Side-chain replacements in a minibinder against a Saccharospirillum DUF3081 family protein

The binder covers a surface of this DUF3081 family protein formed by one face of a helix, neighboring strands and several loops, where aromatic and aliphatic side chains lie alongside charged ones. The 87-residue minibinder meets it with its second and third helices.

Target sequence: MSEKIEVGNALRAFQTVIDNGSKTDKGYELDGLVADTGFDGYTVTLGDGAVTLTLMFHQTFSVDSPNSRATENFIKRLDVLLDKYQ

Starting binder: SEEDARKVRDVAERRLREAMSMVYAGASTEEIMRKVKSIAEEVKRLIREKGLEGDEAKRILIVTAFAIQLILREHRERLAEAAAANQ

This is the structural model for those sequences.
């Protein structure tokens, strides 16, 4: 079920990090996740240090991950975050 | 300064509300995209004009970019609802 990232869940996770996270020099950080933005003013990113999810202008997204295990761990971290802050 | 940062956030919030109102009023995708791009450019310009740097500037840009993503999602959802209603 949670093996793929949906745009809605990504946005809810991003909102969670902004709302509950610490304000740091890297952006907003919560539970190992960092919310940041790119240079264009509308691209946003969410990353756990190994995996970076990028949400782009047309609601398309990409996942930069070194391997499937890292991606699985990232997805689990998002699920835990969304459950913890619901 | 914190006061300058707040002023930039206030402008951004006002412009973002304008964009969301356009979504609810049924503006075209082209109009919405033009508006949100202009908001991103205005916020960057205000940050530069007020000399905001580092963490303050980064956080304003993050929140603005995220709000733009929410506006674009709402627009796409309303288009999907309209398409479904016409079927």

Every structure here, like every rise, fall or lack of change in binding, is computed rather than measured. Replacements are always in the binder, and target residues are labelled as such.

1. Q: What does Lys44→Tyr do in helix 2? A: Computed binding drops sharply. Lys44 only grazes target Phe39 and Asp40, yet with tyrosine the binder cannot be placed reliably. A rigid ring may suit this acidic loop less than a flexible, positive chain does.

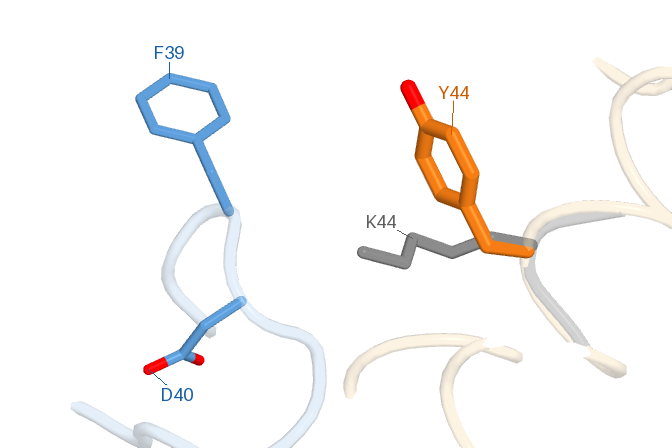
Lys44→Tyr, overlaid on the earlier pose near target Phe39 and Asp40, with the old side chain gray, the new one orange and target residues blue. Only one of the repeated predictions is pictured each time, with dashes for its possible hydrogen bonds; the text counts only contacts that most of the models share.

2. Q: How does Arg59→Leu fare in helix 3? A: The calculation strongly disfavors it. Arg59 lies against target Lys23 and Tyr28, and the leucine candidate yields no trustworthy complex. The site may need arginine's reach and polar tip.

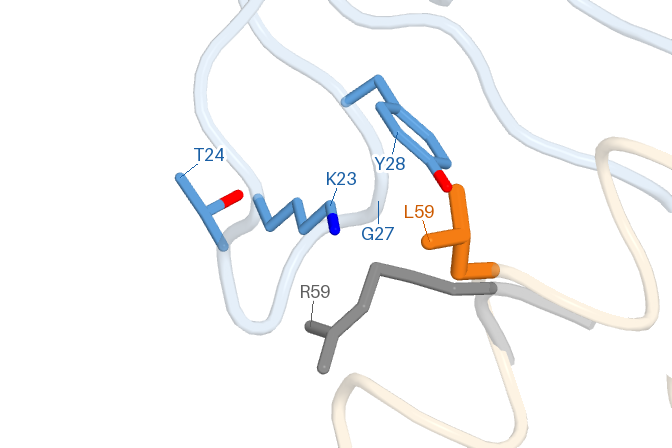
Arg59→Leu, overlaid on the earlier pose near target Lys23 and Tyr28.

3. Q: What follows from Phe66→Ile/Leu72→Arg? A: Predicted binding falls steeply, leaving no dependable pose. Phe66 normally nestles against Leu11, Phe14, Gln15 and Ile18 of the target helix, while Leu72 meets target Phe57. Either losing the ring or adding the charge could spoil this largely nonpolar packing.

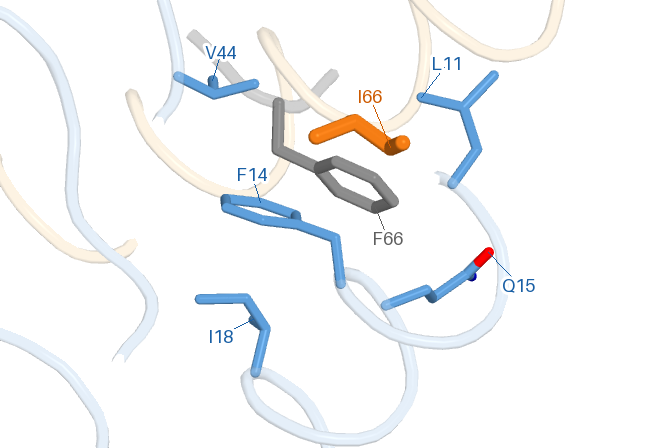
Phe66→Ile beside target Leu11, Phe14, Gln15 and Ile18.

4. Q: How does the calculation treat Ala65→Met? A: It is heavily disfavored. Ala65, in helix 3, rests its methyl group on target Tyr42. With methionine the docking becomes uncertain, suggesting too little room for a longer side chain.

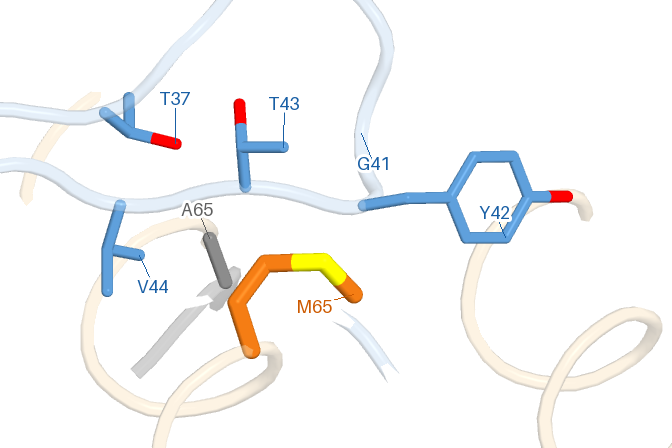
Ala65→Met near target Thr37, Tyr42 and Val44.

5. Q: What comes of Leu70→Ile/Arg76→Leu? A: Computed binding holds level, and the start remains the running best. Position 70 loses its faint touch on target Gln15, while Leu76 meets target Gln59 as arginine did. That contact apparently needs no charge.

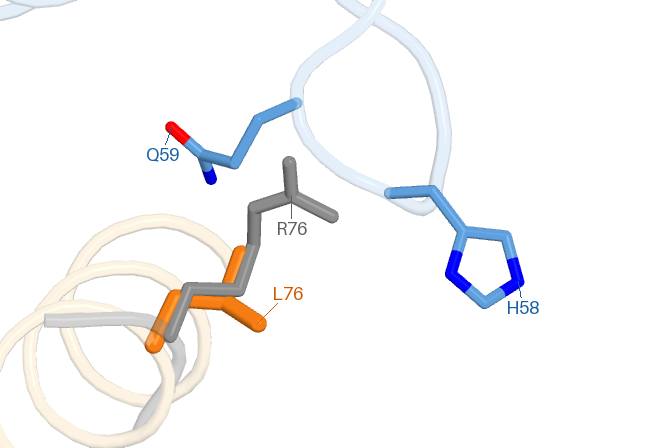
Arg76→Leu beside target His58 and Gln59.

6. Q: What happens with Ala65→Glu/Phe66→Tyr? A: The pair is strongly disfavored by the calculation, which finds no reliable arrangement. Glutamate brings bulk and charge where alanine met target Tyr42, and tyrosine adds a hydroxyl to the ring that faced the target helix. Either could be costly to bury.

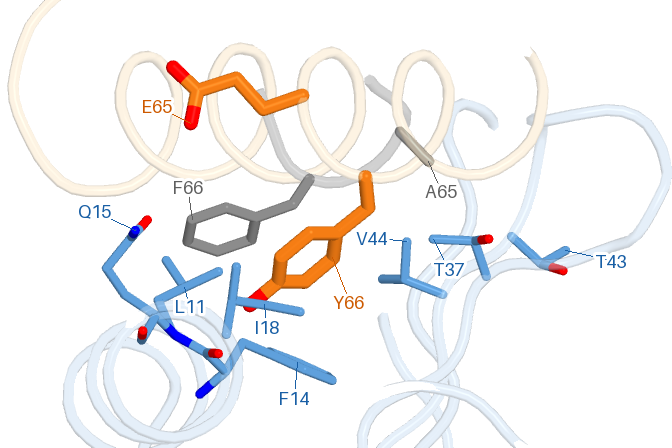
Ala65→Glu/Phe66→Tyr among target Leu11, Phe14, Thr37 and Val44.

7. Q: What is the effect of Met33→Glu in helix 2? A: Computed binding goes up, making this the running best. Methionine touched target Phe57 and His58, whereas glutamate keeps only the former. An acidic group may suit the surroundings of this loop, though the contacts alone do not explain the gain.

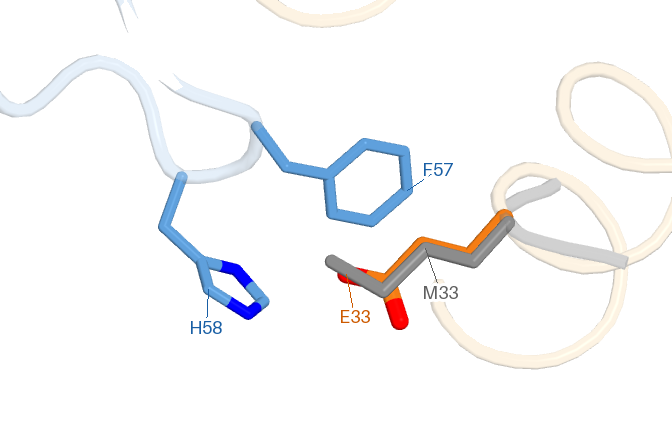
Met33→Glu beside target Phe57 and His58.

8. Q: How does Glu33→Leu compare? A: Predicted binding goes down, so Glu33 stays. Both side chains lean on target Phe57, but elsewhere binder Arg59 loses a hydrogen bond to the backbone of target Thr24. Leucine and methionine both trail glutamate, hinting that position 33 prefers polarity.

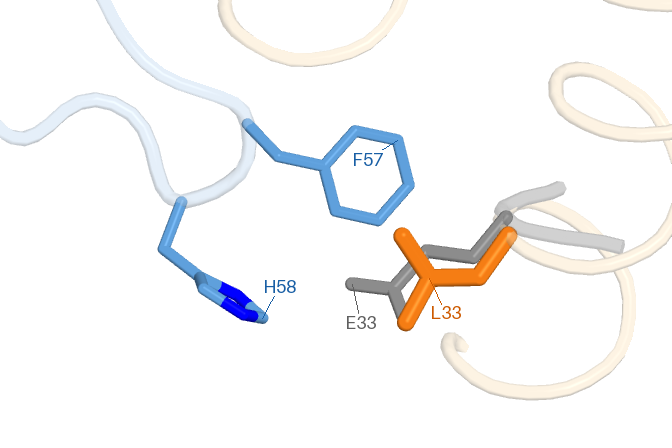
Glu33→Leu beside target Phe57 and His58.

9. Q: Where does Lys58→Glu/Ala65→Leu lead? A: Computed binding plunges, and no credible complex emerges. Lys58 had formed a salt bridge with target Asp36, and Ala65 had touched target Tyr42. This pair alone cannot separate charge reversal at one site from crowding at the other.

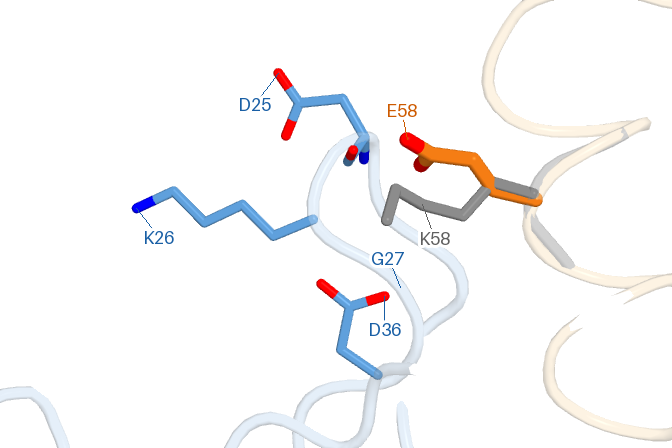
Lys58→Glu, overlaid on the earlier pose near target Lys26 and Asp36.

10. Q: What does Ala40→Gln do in helix 2? A: The calculation disfavors it by a wide margin. Alanine sits close against the target loop at Gly41, and glutamine leaves the binder's placement unresolved. A long, polar side chain probably fits poorly there.

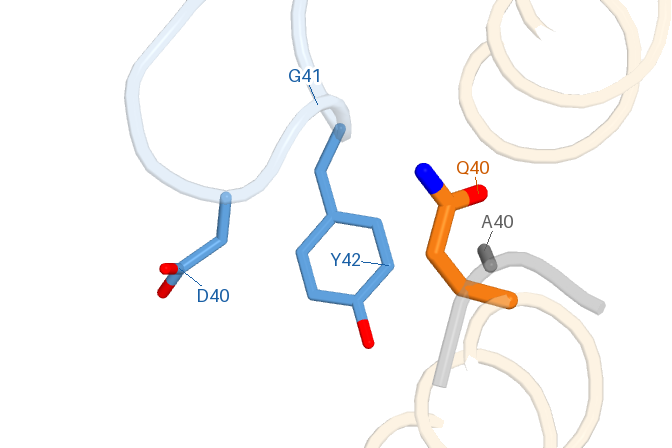
Ala40→Gln near target Asp40, Gly41 and Tyr42.

11. Q: How does Lys44→Arg/Lys58→Arg turn out? A: Predicted binding barely moves, and neither replacement is kept. Arg58 retains the salt bridge to target Asp36 and adds contact with target Lys26. Binder positions 44 and 59 lose hydrogen bonds to the target backbone at Phe39 and Thr24, while binder Arg76 gains one at target His58. These shifts may cancel out.

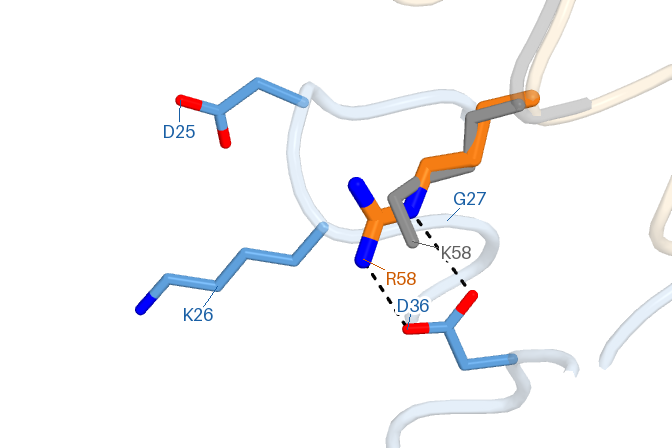
Lys58→Arg near target Lys26 and Asp36.

12. Q: What results from Arg73→Gln? A: The calculation is about neutral, so Arg73 stays. Glutamine lies against target Leu11 just as arginine did, suggesting that the charge is dispensable. Binder Arg59 again loses its bond to target Thr24, so that loss alone seems a weak explanation for candidate 8.

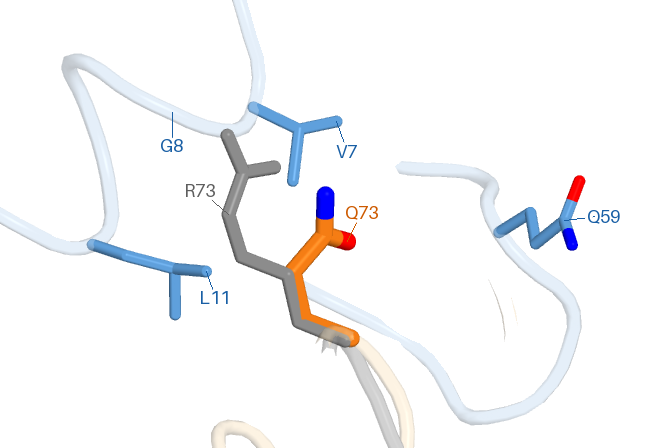
Arg73→Gln near target Val7, Gly8 and Leu11.

13. Q: What about Phe66→Val/Leu72→Lys? A: Computed binding falls far below the running best, with no dependable pose. As in candidate 3, the ring against the target helix gives way to a smaller side chain, and the partner of target Phe57 becomes charged. Their separate effects remain unknown.

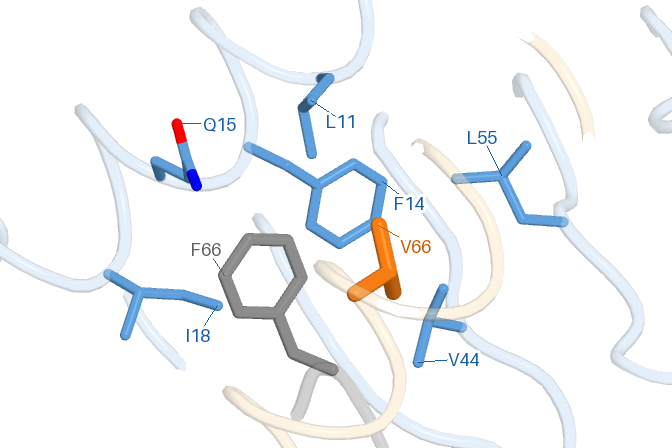
Phe66→Val among target Leu11, Phe14, Gln15 and Ile18.

14. Q: How does Lys58→Glu fare by itself? A: It is favored by the calculation and joins Glu33 in the running best. Position 58 trades its salt bridge with target Asp36 for one with target Lys23. Binder Arg59 leaves target Lys23 and Thr24, forming a salt bridge with target Asp19 and hydrogen bonds to target Tyr28 and the backbone of target Ile18. These pairings seem to outweigh the losses, which include binder Asp55's contact with target Asp25. Ala65→Leu now looks like the cause of candidate 9's drop.

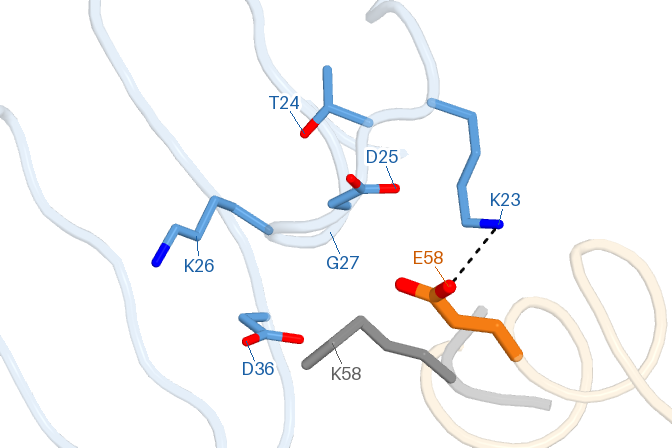
Lys58→Glu near target Lys23, Asp25 and Asp36.

15. Q: What follows from Asp55→Glu/Ala65→Asn? A: Predicted binding goes down sharply, and the complex is no longer well defined. Asp55 only brushed target Lys23, while Ala65 rested on target Tyr42. Crowding at 65 would fit the earlier results, although asparagine is not tested alone.

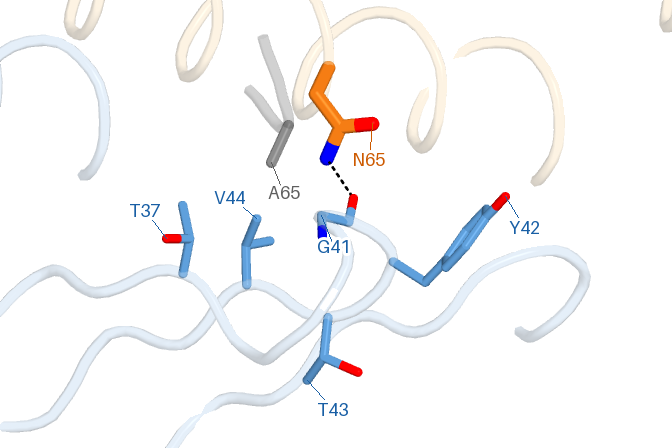
Ala65→Asn near target Thr37, Tyr42 and Val44.

16. Q: What does Gln69→Val do in helix 3? A: The calculation strongly disfavors it and cannot settle on a pose. Glutamine hydrogen-bonds to the backbone of target Tyr42 while touching target Val44 and Leu55. Valine's short, nonpolar side chain cannot make that bond and probably lacks the reach for those strands.

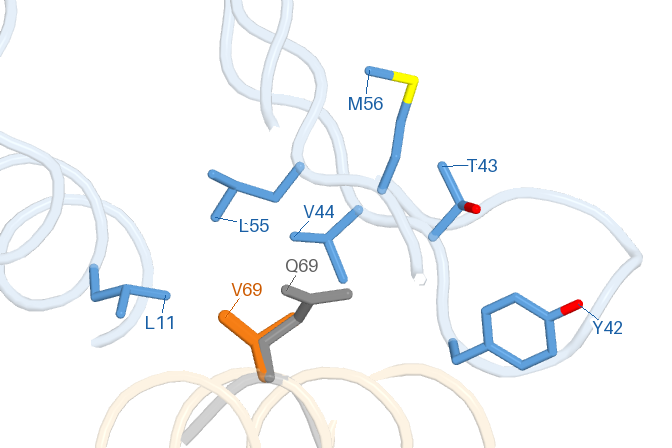
Gln69→Val, overlaid on the earlier pose near target Tyr42, Val44 and Leu55.

17. Q: How does Glu33→Asp compare? A: Computed binding is essentially unchanged, and Glu33 is retained. The shorter acid swaps packing against target Phe57 for a hydrogen bond to target His58. Either acidic residue appears to serve.

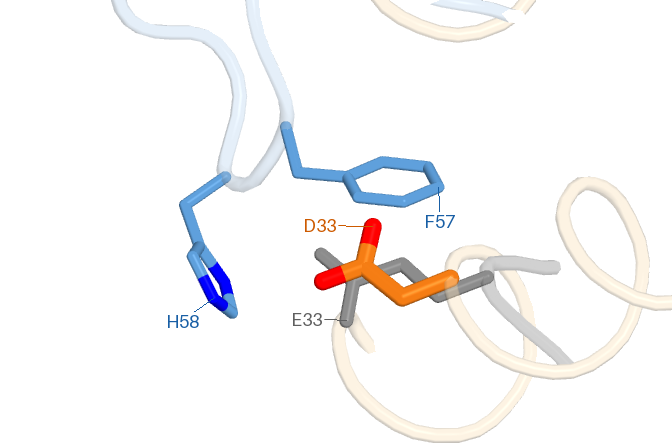
Glu33→Asp beside target Phe57 and His58.

18. Q: What happens with Ala40→Val/Arg73→His? A: Computed binding goes up, and both enter the running best. Val40 reaches target Tyr42 as well as Gly41, and His73 covers target Val7 and Gly8 as well as Leu11, although binder Arg59 stops packing against target Tyr28. Broader packing by compact side chains may explain the gain, but neither replacement can be credited alone.

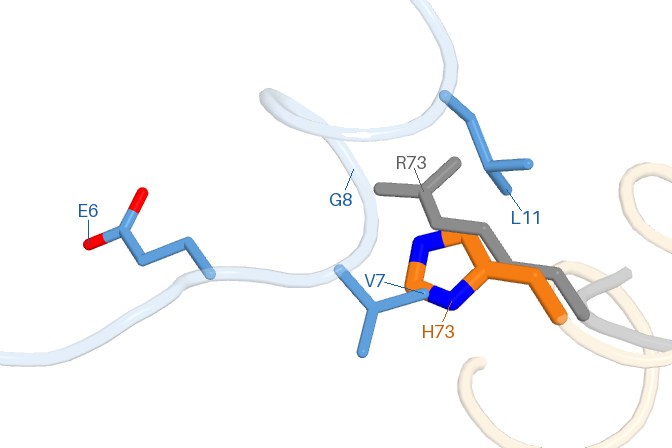
Arg73→His near target Val7, Gly8 and Leu11.

Candidate 18 is the best overall. It carries Met33→Glu/Ala40→Val/Lys58→Glu/Arg73→His, has a confidently modelled interface and is strongly favored over the start by the calculation.

Final binder: SEEDARKVRDVAERRLREAMSMVYAGASTEEIERKVKSIVEEVKRLIREKGLEGDEAERILIVTAFAIQLILHEHRERLAEAAAANQ

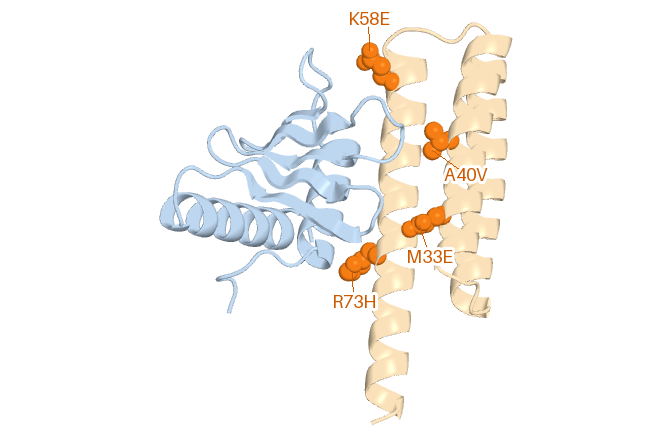
The final complex, with the target pale blue, the binder pale orange and side chains that differ from the start as orange spheres.

Against this target, the predictions favor a nonpolar face on binder helix 3: Ile62 and Phe66 against target Phe14 and Ile18, Ala65 and Ile68 against target Tyr42, and Leu72 against target Phe57. Within that face they favor a long, polar Gln69, which in the final model bonds to the target backbone at Tyr42 and Met56.

Around this core, they favor an acid at binder position 33, Glu58 paired with target Lys23, and Arg59 reaching target Asp19. Compact Val40 and the ring of His73 are favored together, while positions 70 and 76 appear tolerant.

The predictions argue against tyrosine at 44, glutamine at 40, leucine at 59 and valine at 69. They also disfavor every candidate that enlarges Ala65, replaces Phe66 or puts a positive charge at 72, though the last two changes are seen only alongside other replacements.